The target is a bacterial Activator of Hsp90 ATPase homologue 1/2-like C-terminal domain-containing protein: MNAVAQVVAKAEMLIRRPIAEVFEAFVDPAITARFWFSRGDARLEAGKRLRWHWDMYGVSQEIEVKDLQTNRRILIEWPNGDSNPSQVEWLFEELPGAGTFVSIRNSGFVGTPEEVIPRVVDATEGFTLVLAGLKACLEHGIALNLVADRFPRGLDG

We start from this 78-residue minibinder: MRPLKVRLRRVSDDRYELRIDDAKVEAEKTPRGWRVRLKYDGNAYMFFVDKNGKVKFMIPNLPWRIVKAVIEELMKLQ

In silico complex, binder last:
Amino acid sequence: MNAVAQVVAKAEMLIRRPIAEVFEAFVDPAITARFWFSRGDARLEAGKRLRWHWDMYGVSQEIEVKDLQTNRRILIEWPNGDSNPSQVEWLFEELPGAGTFVSIRNSGFVGTPEEVIPRVVDATEGFTLVLAGLKACLEHGIALNLVADRFPRGLDG
Amino acid sequence: MRPLKVRLRRVSDDRYELRIDDAKVEAEKTPRGWRVRLKYDGNAYMFFVDKNGKVKFMIPNLPWRIVKAVIEELMKLQ
């Protein structure tokens, strides 16, 4: 085992909308699918397992909701197919007069530094794009398609 | 260390199927490396392995123990 313990991918952004609306955008897959995955099987609910799909890539992955505190926190385990699933945590903070500060943290990466660093870099980039898409969606009603447009030629380009 | 059981079959000139324990793998040779689809534990994954064995992915949550085994087998084919 050659863990790079405690390496965390982090993305944070102010979304200029009420905290209940911003929180709901991650709980209701019909909303989340406007800026992240293409569909989800169910609303997030503590203790539930559900599946997210990126149909444009033919990817589907089950996640487990470990904690859900309305307008405060979402914690999921996102399996790596190993005994050490990674975790993703959302924290929501109301900034009165400004909106909602969202912090997303992805942790639990296991491997050598050479293996882990690219995963952390990618997760940071990916969640930043997710937050940017959310901001465009909720504040301006605009679909930017940032997730799909990250790889316009696929991975072999 | 627990070794993985690997079975490999050539389907066509540029296409291979692998079985790595319970994981089902389809790999396609491209000019720049290998395009890989992997089904494991009810999940579907996609990634690319370049000619140097470096992995590119759209969704980073991959079963990395299985992915490493795939990389090893594909590098043998080059």

At the site, binder strand 5 pairs with a target strand at S60. The following binder loop lies against target W54, Y57, W78 and F151, and binder helix 1 meets target E115 and R119. All structures and binding outcomes here come from computation, with no experiment behind them. Each step makes substitutions in the parent, the best design so far.

Q: Take F to Y at position 57, I to M at 59 and L to F at 62, all in that loop. Is predicted binding better or worse than the parent's?

A: Worse. The tyrosine adds a hydrogen bond to the backbone of target R119, and the methionine reaches beyond target W54 to V59, Q61 and W78. Position 62 stays peripheral. Binder M58 loses target G154, but the contacts offer no clear explanation.

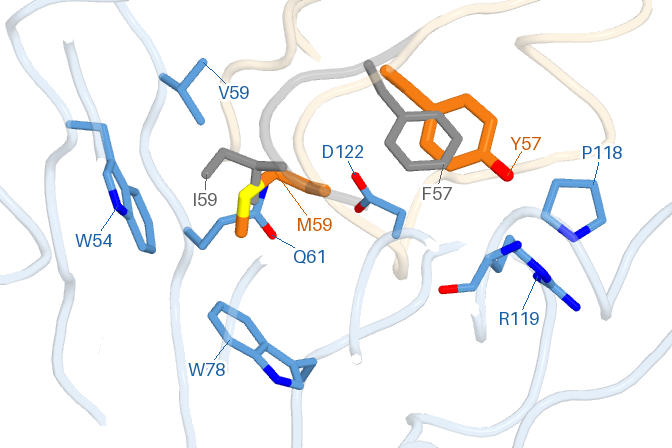
F to Y at 57 and I to M at 59 near target W54 and R119, with old side chains gray, new ones orange and target residues blue. The close-ups each come from a single predicted structure, whose polar contacts are dashed; the text counts only contacts that most of the models share.

Q: Do N to D at loop position 61 and K to L at helix position 68 reduce predicted binding?

A: Yes, greatly. Binder N61 rests on target W78 and hydrogen-bonds to Q61 and S86; aspartate trades these for a salt bridge to target R119. Leucine cannot keep the lysine's salt bridge to target E115. Either loss could be responsible.

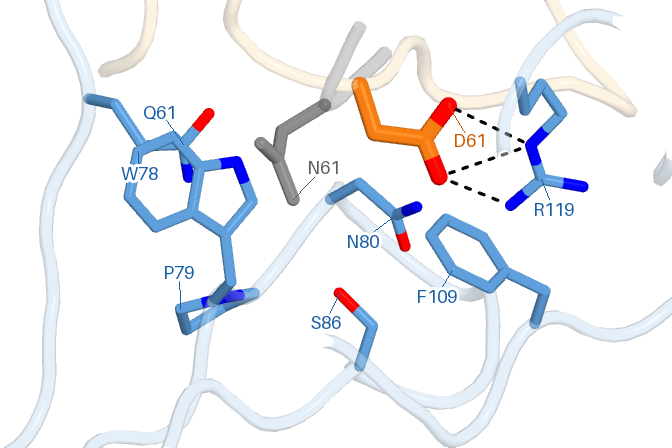
N to D at 61, with target Q61, W78, S86 and R119.

Q: After N to Y at position 61 and W to Q at helix position 64, how well is the binder expected to bind?

A: Much less well. Tyrosine lies against target N80 and S86 without the asparagine's hydrogen bonds, and glutamine only grazes target R119. A tryptophan ring offers arginine a broad face, so its removal may add to the cost.

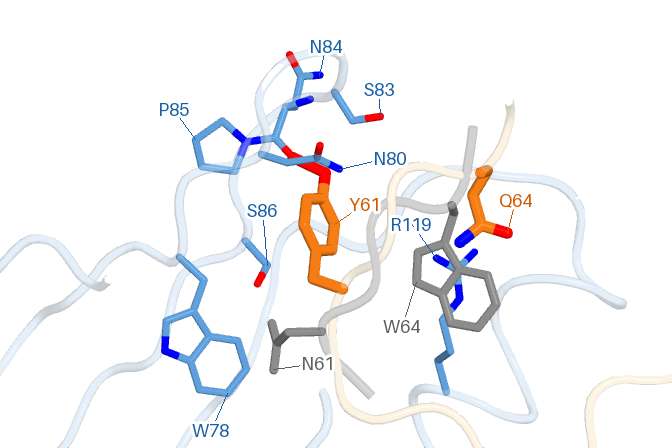
N to Y at 61 and W to Q at 64, with target N80, S86 and R119.

Q: Which way does predicted affinity move with A to L at position 44 and F to W at 48, both in strand 5, plus F to D at 57?

A: Downward. Leucine keeps the strand pairing and gains target V59, while tryptophan retains target L155 and D156. Aspartate gives up the ring's packing against target R119 and D122. Its negative charge near D122 makes it a plausible culprit.

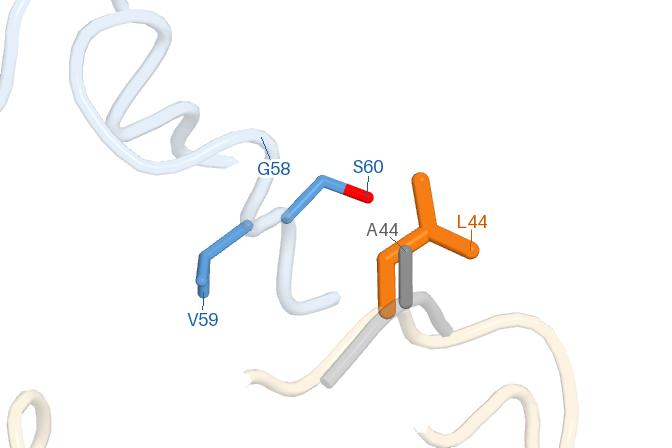
A to L at 44, beside target G58, V59 and S60.

Q: How is the computed favourability of binding affected by A to S at position 44, I to V at 59 and N to S at 61?

A: It goes down. Binder S44 adds a hydrogen bond to the backbone of target S60, and valine still meets target W54. Binder S61 keeps target W78 but loses the bonds to Q61 and S86, perhaps outweighing the gain.

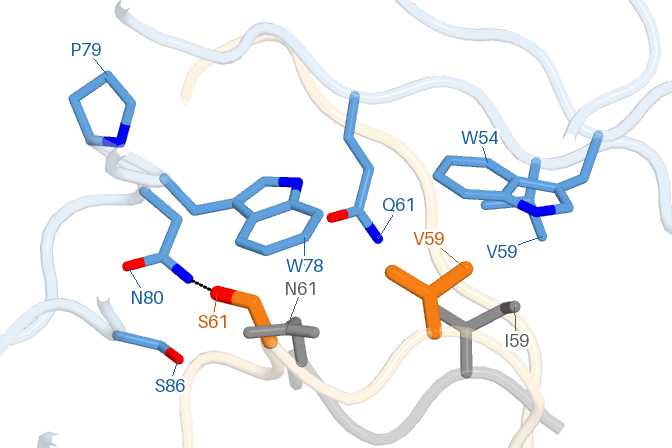
N to S at 61 and I to V at 59, with target W54, W78 and S86.

Q: Do T to N at loop position 30, N to M at strand position 43 and F to V at 48 leave predicted binding unchanged?

A: No, it falls sharply, and the binder cannot be placed reliably. In the parent, T30 hydrogen-bonds to target D156, N43 bonds to target R51 and the E62 backbone, and F48 covers target L155 and D156. Methionine cannot reproduce those amide bonds, though we cannot single it out.

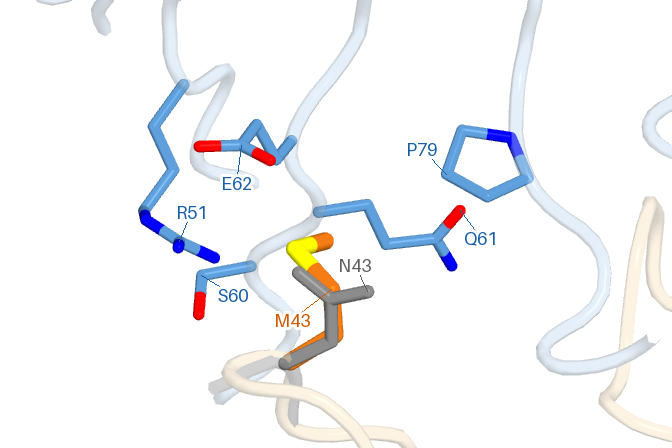
N to M at 43, with the variant laid onto the parent's pose near target R51, Q61 and E62.

Q: Tell me, is predicted binding better or worse with M to E at position 46, in strand 5?

A: Far worse. Methionine lies against target Y57, whereas glutamate hardly engages it, and binder R37 loses its bond to that tyrosine's backbone. This lone substitution suggests that the patch around target Y57, V59 and L155 tolerates a carboxylate poorly.

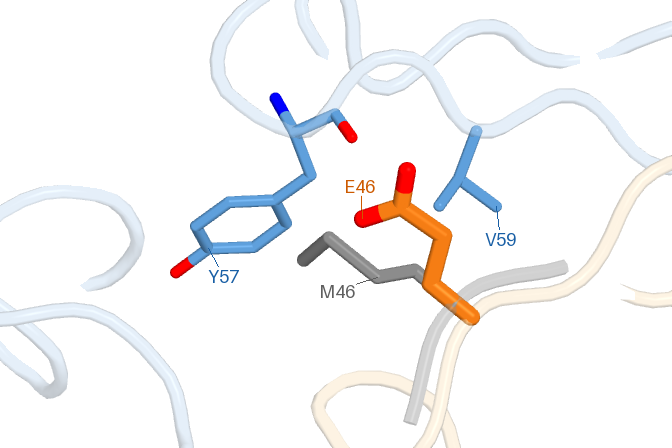
M to E at 46, beside target Y57 and V59.

Q: Do T to Q at position 30, P to A at loop position 60 and I to R at helix position 66 reduce predicted binding?

A: No, they increase it, and this becomes the parent. The proline only skims target D122, but alanine nestles against target W54 and W78, possibly because the loop is freer to settle. Arginine forms a salt bridge to target D82 where isoleucine had no lasting partner. Position 30 loses its bond to target D156, and binder F57 shifts toward target F151. The credit belongs to the set.

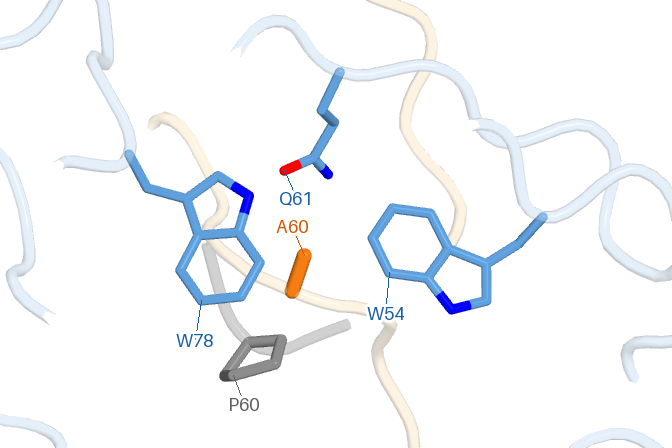
P to A at 60, with the old binder laid onto the new pose near target W54, Q61 and W78.

Q: After R to D at loop position 32, Y to E at 40 in strand 4 and M to I at 46, how well is the binder expected to bind?

A: Much less well. Aspartate removes a positive charge near target R153, yet neither new acid finds a steady partner. Isoleucine keeps target Y57, but binder R37 loses its bond there and binder A60 leaves target W78. These indirect losses may matter more than the relieved repulsion.

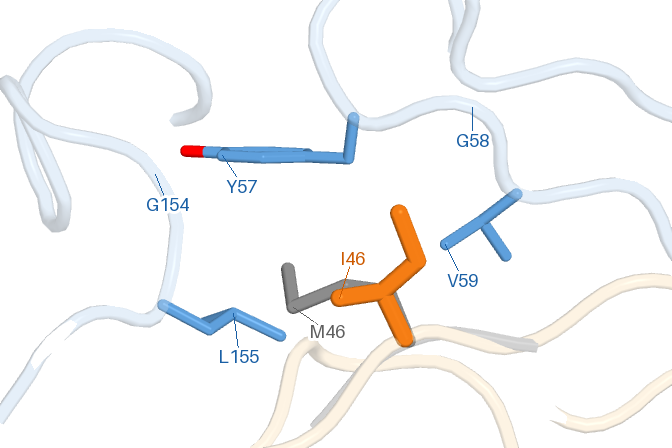
M to I at 46, with target Y57, V59 and L155.

Q: Which way does predicted affinity move with M to S at loop position 58?

A: Steeply downward. In this parent, methionine packs against target R119 and D122, while serine makes only glancing contacts. Binder A60 also loses target W54, and binder N61 its bond to target Q61, suggesting that methionine helps seat the loop here.

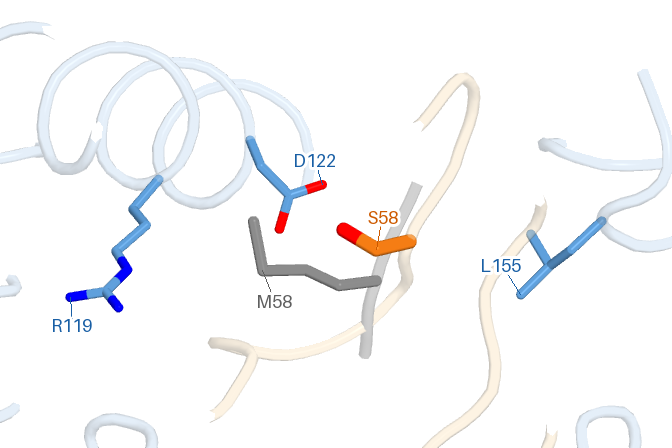
M to S at 58, with target R119, D122 and L155.

Q: How does the computed favourability of binding respond to R to Q at position 37 in strand 4, A to S at 44 and M to S at 58?

A: It goes down. Binder Q37 and S44 both bond to the backbone of target G58, but the arginine's salt bridge to target D156 and bond to target Y57 are gone. Binder S58 moves against target Y57 and F151. That substitution hurts this parent by itself, so the others are hard to judge.

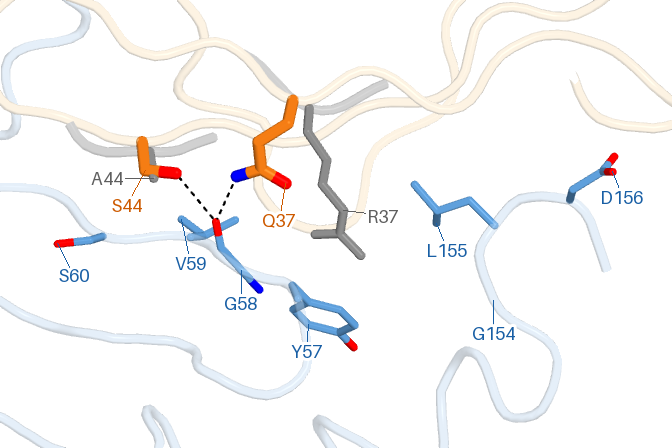
A to S at 44 and R to Q at 37, with target Y57, G58, S60 and D156.

Q: Do the loop substitutions R to N at position 32, F to H at 57 and P to Y at 63 leave predicted binding unchanged?

A: No, it drops a long way. Histidine keeps target F151 and gains L155, but loses Y57 and R150. Tyrosine reaches target G81, and asparagine makes little contact. Binder A60 loses both target W54 and W78, so a displaced loop may be the cause.

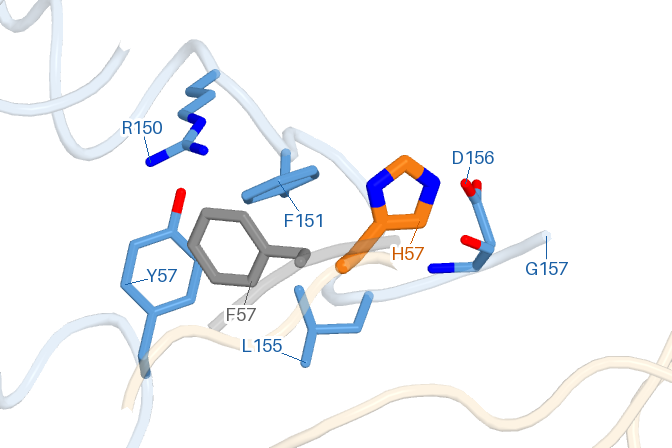
F to H at 57, with target Y57, R150, F151 and L155.

Q: Is predicted binding better or worse with P to R at loop position 31 and F to L at 48?

A: Better, and both carry forward. Leucine keeps target F151 and adds G154 and L155. Where proline had no stable contact, binder R31 bonds to target D156 through its backbone, while binder Q30 gains bonds to the backbones of target R153 and L155. Replacing proline frees a backbone NH, which may matter more than the new charge, although neither substitution is tested alone.

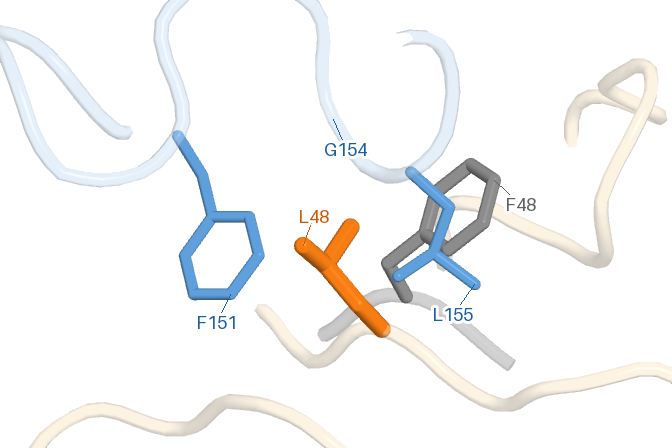
F to L at 48, with target F151, G154 and L155.

Q: Do Y to L at strand position 45, L to A at 48 and L to I at 62 reduce predicted binding?

A: Yes, severely. Position 45 still meets target Q61, but alanine reaches only target L155, giving up F151 and G154. Position 62 loses its backbone bond to target N80. Lost nonpolar packing and an altered loop could both contribute.

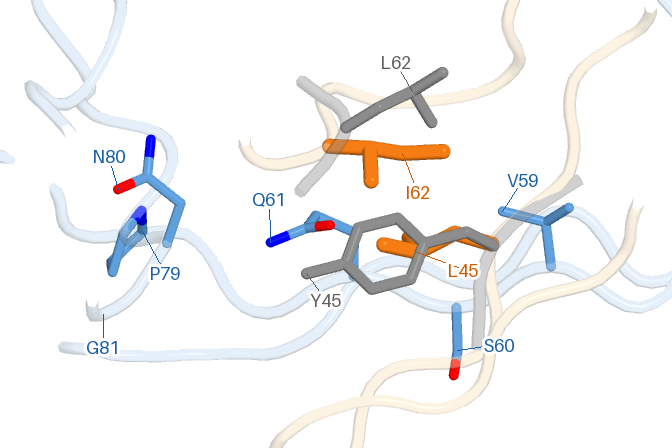
Y to L at 45 and L to I at 62, with target Q61 and N80.

Q: After K to R at position 68, how well is the binder expected to bind?

A: About as well as before, so the parent keeps lysine. Both side chains form the salt bridge to target E115, suggesting that charge matters more here than shape.

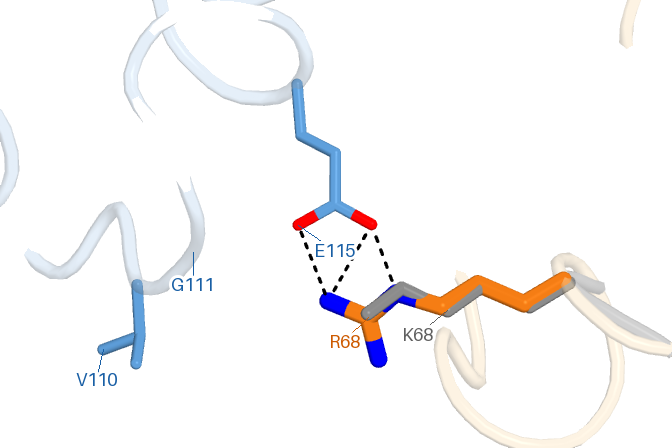
K to R at 68, with target V110, G111 and E115.

Q: Which way does predicted affinity move with M to S at position 58 in the present parent?

A: Upward, and serine is kept. Position 58 now has a backbone hydrogen bond to target D122, which survives the substitution. The methionine's packing on target R119 goes, but binder V55 takes up R119, binder K54 meets target P118, and binder W64 bonds to target E115. The same substitution was very costly before positions 31 and 48 changed; they apparently reseat the loop so that a small residue fits.

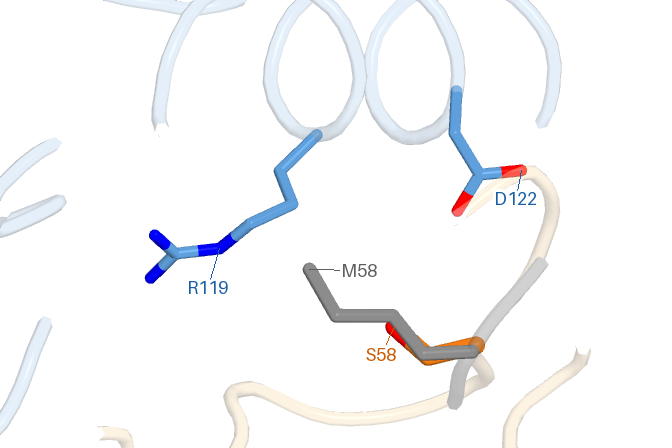
M to S at 58, beside target R119 and D122.

That gives the best design overall, predicted to bind far better than the start: MRPLKVRLRRVSDDRYELRIDDAKVEAEKQRRGWRVRLKYDGNAYMFLVDKNGKVKFSIANLPWRRVKAVIEELMKLQ

It carries Q30, R31, L48, S58, A60 and R66.

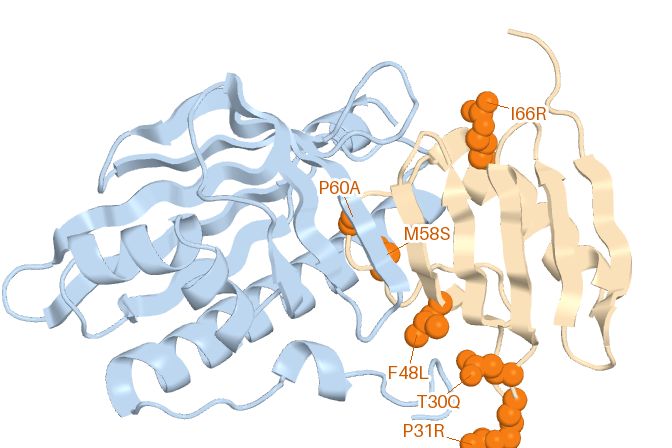
The final complex, with the target pale blue, the binder pale orange and side chains that differ from the start as orange spheres.

So what does this target want? The predictions favor a paired strand, with binder A44 bonded to the backbone of target S60 and binder N43 offering an amide to target R51 and E62. Beside it they favor nonpolar side chains: binder M46, L48 and F57 over target Y57, F151 and L155, and binder I59 and a small A60 against target W54 and W78. Asparagine is preferred at binder 61, though its replacements all come with other substitutions.

Around the rim, the favored design has binder Q30 and R31 bonding to the target's C-terminal loop, binder R37 to the backbone of target Y57, binder W64 against target R119, and a positive charge at 68 for target E115. Binder R66 arrives in a successful set, but its salt bridge is not among the final contacts.

The predictions argue against glutamate at binder 46 and, less directly, against acids at 57 or 61 and side chains smaller than leucine at 48. They favor serine at 58 only with R31 and L48 in place, so a substitution has to be judged in the parent that receives it.